Tuning a nanobody against a DUF3862 domain-containing protein

The target, from a DUF3862 domain-containing protein of Lacticaseibacillus pantheris: MKTDRKNDITLDAYNKITTSTSYDDVNKQLGEPNSINESVFSGTTTLIAVYMNKDMTQFATITFTNNAVSSKTETNLK

The starting nanobody: QVQLVESGGGSVQAGGSLRLSCAASGTISGIVRLGWFRQAPGKEREGVAALLVAIGSTYYADSVKGRFTVSLDNAKNTVYLQMNSLKPEDTALYYCAAIQRSPYDPFGRRGKIYWGQGTQVTVSA

Folding the sequences together gives this model.
């Protein structure tokens, strides 16, 4: 749903994101994601943030558990 | 191999609507993204709309946001693009595209892109 982000996400920037990095710190590094999906189950908050490059073929998904990166995937980043 | 067959293009007056369809067939497991691109004469191909299959989230170019809707019918393996409030600048060849990740690359860095042949959309003033 998000408008053009200031910069596309690069593979190098993606690789620098480590487990336990907070959502705010990821935003400082990558800018706001294009979308966020939130769920709460038994007191645990899961956020799934998607970073979609302008060409729409390159993207990353970063999952946060209670505000900390718990997993990440990418497709076709450069 | 993924095969993509588009349909639904045509000519319409400004303000009108069209619905494009793209049926996916073949070895479709591992598709992570379905989407639509367009290319107007003399311009580079640009992304229009995308749907991430696992979470169902959708993404749109700013120029079409609020007017176009991408959706997926899992039972038919068909992705749609509902285009409303069409403008002459929407005139282009519209392509369906799928990105499939290989099961033999467990860290998932490369996704192969499959393209349809395209369907023409022409919007007259």

The site spans target strands and neighbouring loops. Target I48, V50, M52, M56 and F59 offer a hydrophobic surface to the binder's CDR1 and CDR2, with polar N34 and S35 alongside, while CDR3 meets target T57, T75 and N76. Residues belong to the binder unless marked as the target's, and numbering runs sequentially along each chain. All structures and outcomes here are computed predictions about the interface, not measurements.

Step 1. In your opinion, does R109->H/G111->L in CDR3 push affinity up or down?

Result: Down, by prediction. R109 and G111 originally hydrogen-bond to target N76 through their backbones. The variant cannot be placed reliably on the target, so contacts cannot explain the loss. The starting design stays.

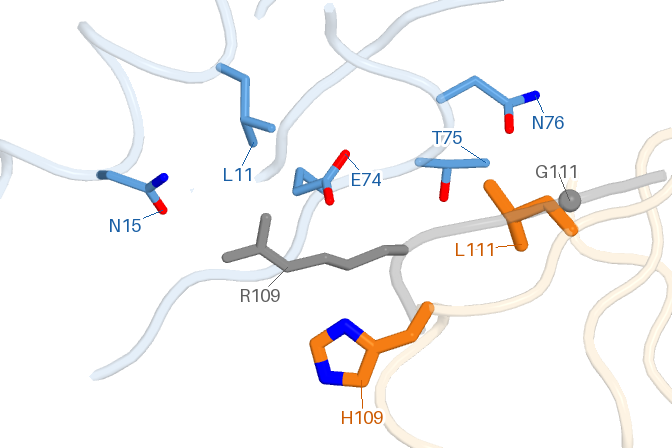
R109->H/G111->L laid onto the earlier pose near target E74, T75 and N76, with old side chains gray, new ones orange and target residues blue. These views use one predicted model apiece and draw its polar contacts as dashes; some don't hold up in repeat predictions, and the text doesn't count them.

Step 2. Is I99->L in CDR3 likely to hurt the interaction?

Result: Yes, it is predicted to hurt. I99 rests against target T57, whereas the leucine variant finds no convincing binding position. Both side chains are hydrophobic and equal in size, suggesting that shape matters.

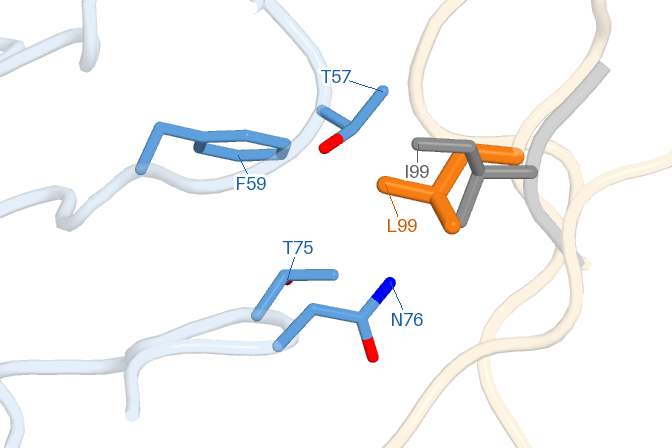
I99->L near target T57, F59, T75 and N76.

Step 3. What does Y104->S/R109->H in CDR3 do to the interaction?

Result: Nothing notable; the modelled interaction holds. Position 104 makes no lasting contact either way. H109 keeps the backbone bond to target N76 and adds packing against target E74, without a net gain. Neither change is kept.

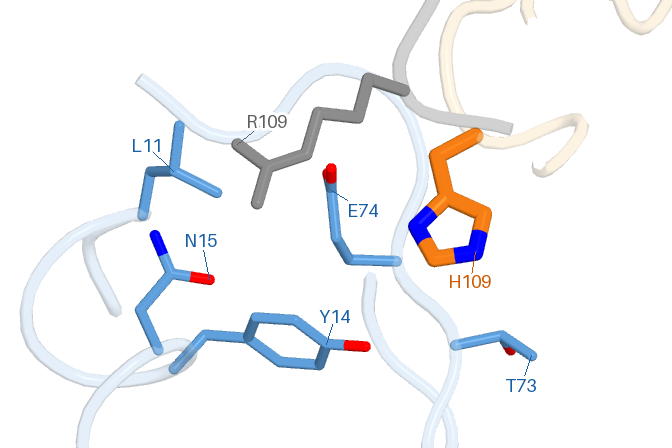
R109->H near target L11, Y14, N15, T73 and E74.

Step 4. Which way does R33->M/K112->P, in CDR1 and CDR3, push affinity?

Result: Up, by a large predicted margin, making this the best design so far. M33 gives up arginine's hydrogen bond to the backbone of target M56 but still lies against target F59. An uncharged side chain may suit that hydrophobic surface better. Position 112 has no stable contact before or after, though proline could stiffen CDR3. Either change may be responsible, and both carry forward.

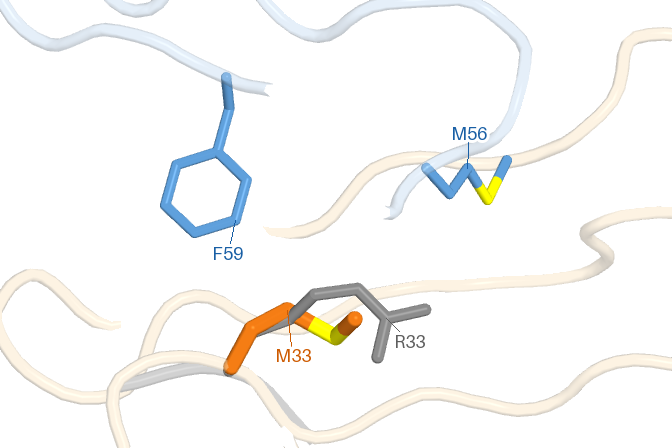
R33->M beside target M56 and F59.

Step 5. Could you tell me whether I99->L is likely to hurt on this new background?

Result: Yes, predicted binding weakens. Leucine meets target T75 instead of T57, and G111 loses its backbone bond to target N76. Isoleucine's branch close to the backbone may seat CDR3 better, and I99 stays.

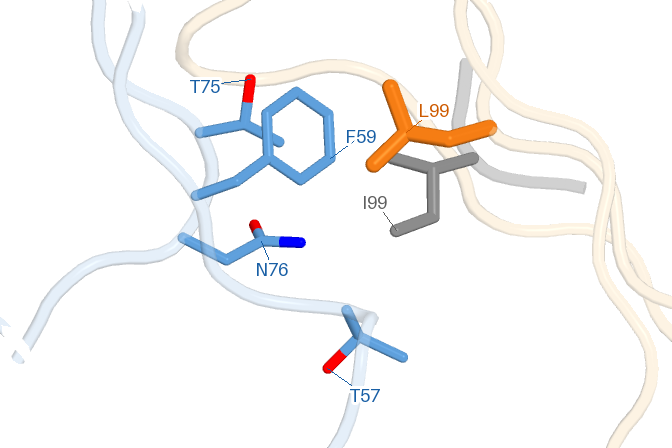
I99->L among target T57, F59, T75 and N76.

Step 6. Can you say what Y59->P/R110->G, in CDR2 and CDR3, does to the interaction?

Result: It loosens the predicted interaction greatly. Y59 covers target N34, S35, V50 and M52 and hydrogen-bonds to that serine; proline reaches only target M52. Position 110 remains marginal, but the backbone bonds from R109 and G111 to target N76 vanish. New contacts, including a hydrogen bond from S57 to target S35, apparently cannot compensate, and the pair is dropped.

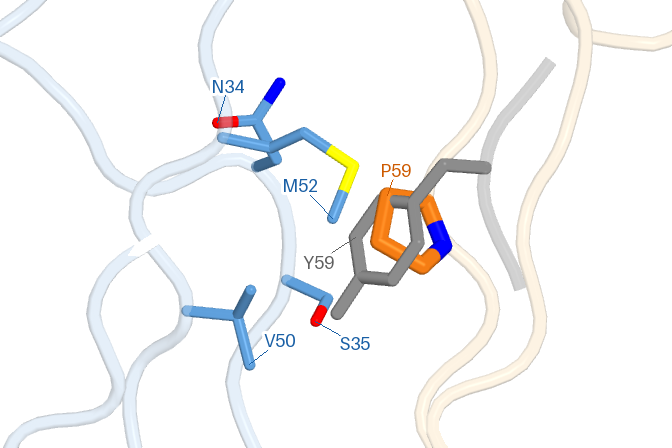
Y59->P beside target N34, S35, V50 and M52.

Step 7. Would you expect F107->L in CDR3 to raise or lower affinity?

Result: Neither, the prediction suggests. Neither residue steadily engages the target, so removing the ring probably costs little. F107 stays.

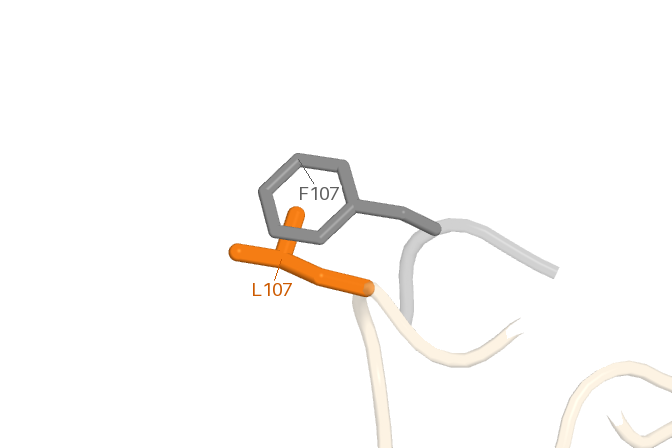
F107->L, with no target residue close enough to draw.

Step 8. Is L52->N/G108->R, in CDR2 and CDR3, likely to harm binding?

Result: Yes, the predicted harm is large. L52 nestles against target V50, M52 and F59, while polar asparagine only grazes target V50. R108 gains a salt bridge to target E74 and a hydrogen bond to the backbone of target L77, where glycine had no lasting contact. Lost hydrophobic packing seems to outweigh these gains, and neither change is kept.

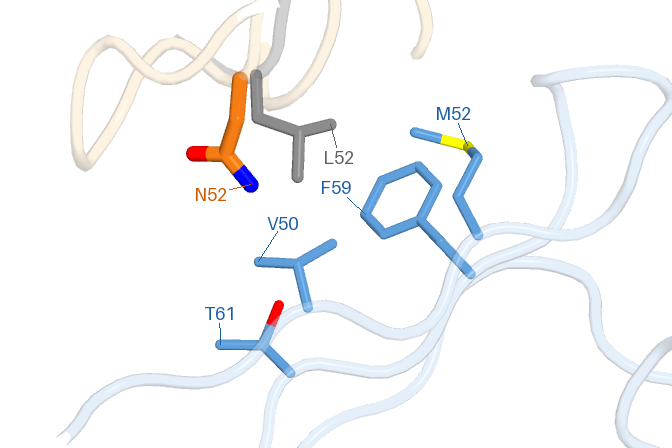
L52->N facing target V50, M52, F59 and T61.

Step 9. What happens to the interaction with F107->N/G111->T in CDR3?

Result: Little; it is predicted to hold. Position 107 stays disengaged. T111 keeps the backbone bond to target N76 and adds packing on target T75, while R109 loses its own bond to target N76. Gain and loss may cancel, and the pair is set aside.

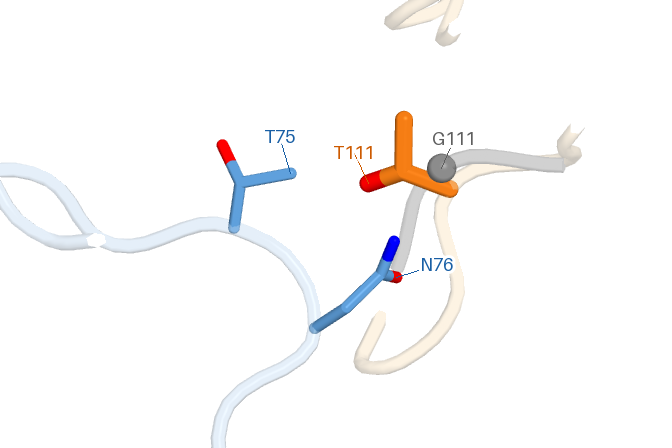
G111->T beside target T75 and N76.

Step 10. Does L52->V/I99->D, in CDR2 and CDR3, move affinity up or down?

Result: Far down, by prediction, so both are discarded. The variant has no dependable placement to inspect. Valine may be too short for target V50, M52 and F59, and aspartate brings a charge where isoleucine met target T57, but their effects cannot be separated.

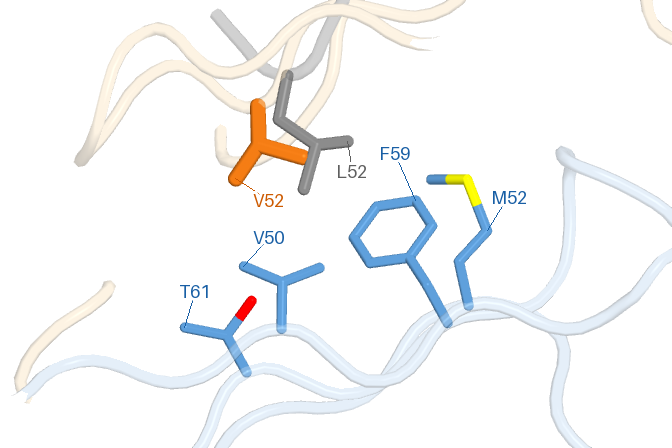
L52->V near target V50, M52, F59 and T61.

Step 11. Would V32->A/A50->D, in CDR1 and CDR2, hurt the interaction?

Result: Yes, severely in the model, and no reliable bound arrangement emerges. In the best design so far, V32 only brushes target F59 and T75, while A50 sits against target M56. Burying a carboxylate beside that methionine is plausibly costly, although trimming V32 may contribute. Neither is kept.

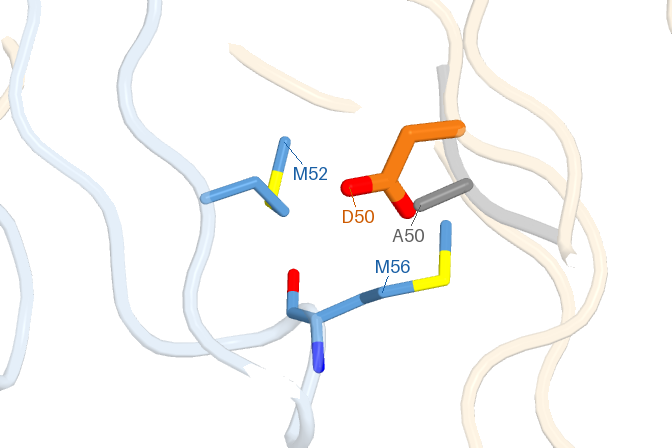
A50->D near target M52 and M56.

Step 12. What does S57->G/Y59->W in CDR2 do to the interaction?

Result: It loosens the modelled interaction sharply. Tryptophan still meets target N34 and M52 but loses target V50 and S35, including the hydrogen bond. Glycine removes serine's light contacts nearby. The bulkier ring may fit poorly, or glycine may slacken the backbone; the pair is rejected.

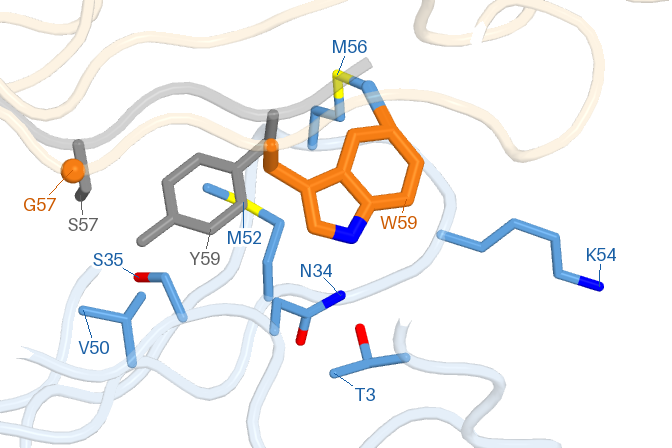
S57->G/Y59->W near target N34, S35, V50 and M52.

Step 13. Do you think R110->H in CDR3 pushes affinity up or down?

Result: Neither direction, as computed. Both residues merely skim target N76, so little is exchanged. R110 stays.

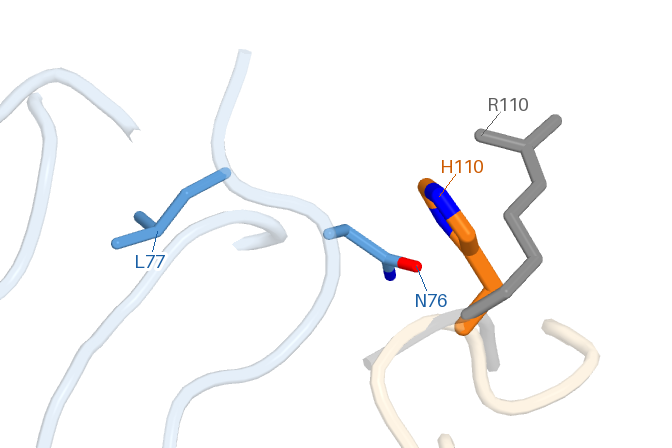
R110->H beside target N76 and L77.

Step 14. Could you let me know whether Y59->R in CDR2 is likely to hurt?

Result: No, predicted binding stays about the same. Arginine leaves target N34, S35 and V50, but lies along target M52 and K54 and hydrogen-bonds to the methionine's backbone. V32, A50 and I55 also gain hydrophobic contacts. This alternative arrangement seems to repay the loss without bettering tyrosine, which stays.

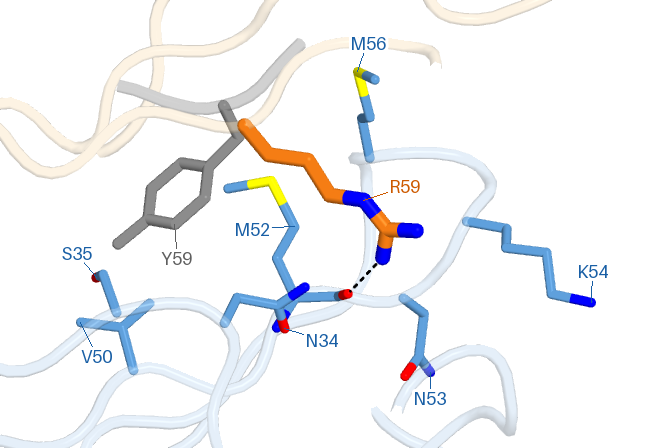
Y59->R near target S35, V50, M52 and K54.

Step 15. Can you say what G111->L alone, in CDR3, does to the interaction?

Result: It tightens the predicted interaction and joins the best design so far. Leucine keeps the backbone bond to target N76 and adds packing against target T75. V32 settles onto target F59, though R109 loses its bond to target N76. Threonine made a similar trade in step 9 without a gain, so leucine's larger nonpolar surface may matter.

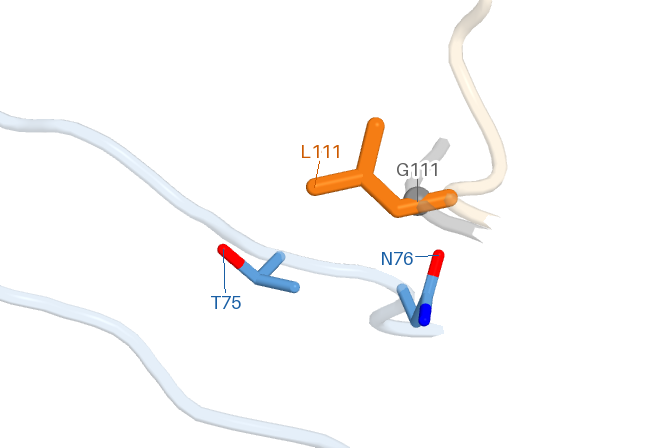
G111->L beside target T75 and N76.

Step 16. Does R109->K in CDR3 send affinity up or down?

Result: Neither, it seems from the model. Lysine preserves the positive charge and the same glancing contact with target E74 and N76. The change is not kept.

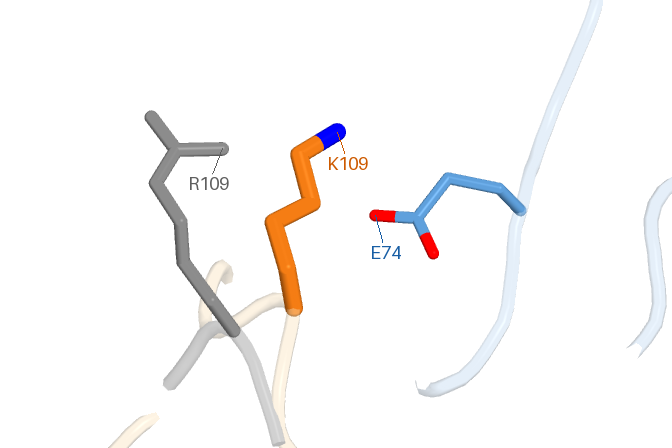
R109->K near target E74.

Step 17. Is L52->A/I113->L, in CDR2 and CDR3, likely to hurt the interaction?

Result: Yes, a large loss is predicted, and both are dropped. Alanine no longer reaches target V50, M52 and F59, whereas L113 still meets target T57. The binder shifts, pulling V32, A50 and I99 off their partners and bringing R109 near the like charge of target K72. Losing L52 as an anchor is the likelier cause, though it is not isolated.

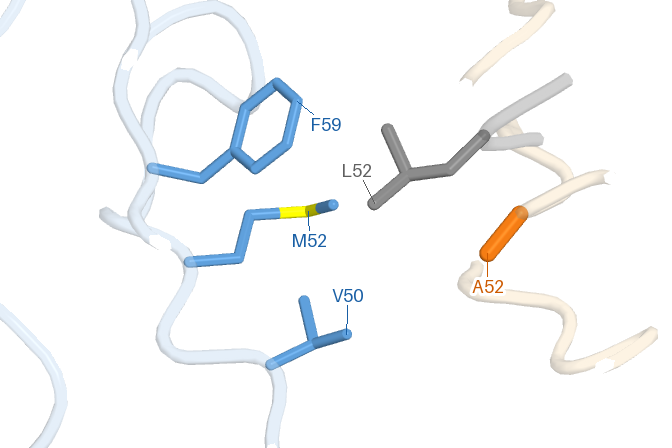
L52->A facing target V50, M52 and F59.

Step 18. What does I55->L/R109->H, in CDR2 and CDR3, do to the interaction?

Result: It tightens the modelled interaction, and both changes carry forward. L55 rests against target I48, which I55 only grazed. H109 packs against target E74, hydrogen-bonds to its backbone and restores the backbone bond to target N76. R110 now engages target N76 and the backbone of target L77. Neither change earns sole credit. H109 with L111 fared worse in step 1, so their value appears to depend on the surrounding sequence.

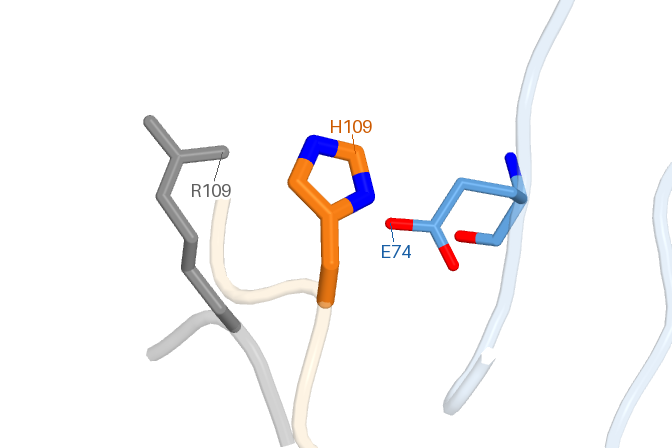
R109->H beside target E74.

Step 19. In your view, does S57->L/Y59->H in CDR2 push affinity up or down?

Result: Down, by prediction, so the pair is not kept. Histidine retains tyrosine's partners, including the hydrogen bond to target S35. L57 brushes target S35, I36, N37 and V50, where serine brushed only the first. These contacts do not explain the loss.

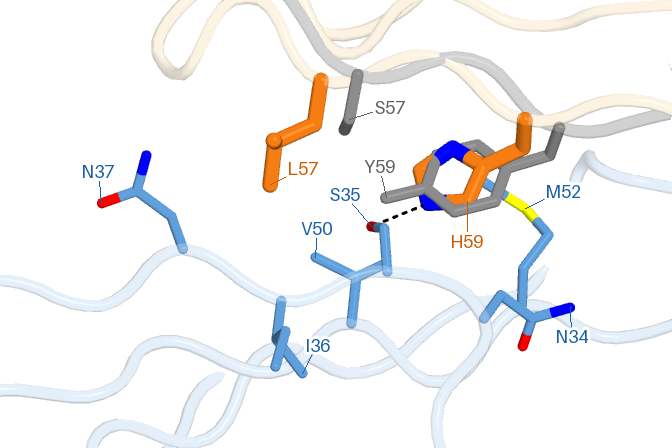
S57->L/Y59->H near target N34, S35, N37, V50 and M52.

The best design overall carries R33->M/I55->L/R109->H/G111->L/K112->P. Its interface is confidently modelled, and it is predicted to bind far better than the start.

Its sequence: QVQLVESGGGSVQAGGSLRLSCAASGTISGIVMLGWFRQAPGKEREGVAALLVALGSTYYADSVKGRFTVSLDNAKNTVYLQMNSLKPEDTALYYCAAIQRSPYDPFGHRLPIYWGQGTQVTVSA

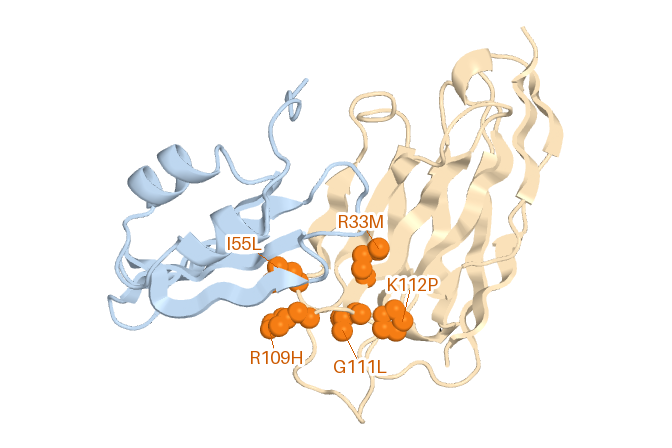
The final complex, with the target pale blue, the binder pale orange and side chains that differ from the start as orange spheres.

The predictions favor hydrophobic cover for the target's hydrophobic surface: L52 against target V50, M52 and F59, V32 and M33 on target F59, small A50 on target M56, and L55 on target I48. The gain with M33 comes together with P112, which makes no steady contact. Position 59 suits a long side chain that both packs and hydrogen-bonds, with tyrosine and arginine about equal. Framework F37 joins I99 and I113 around target T57.

Along target E74 to L77, the predictions favor hydrogen bonds involving the backbone, supported by packing from H109, R110 and L111 in the final sequence context. They disfavor leucine at 99 and, on the evidence of paired changes only, smaller or polar residues at 52, aspartate at 50 or 99, and proline, tryptophan or histidine at 59.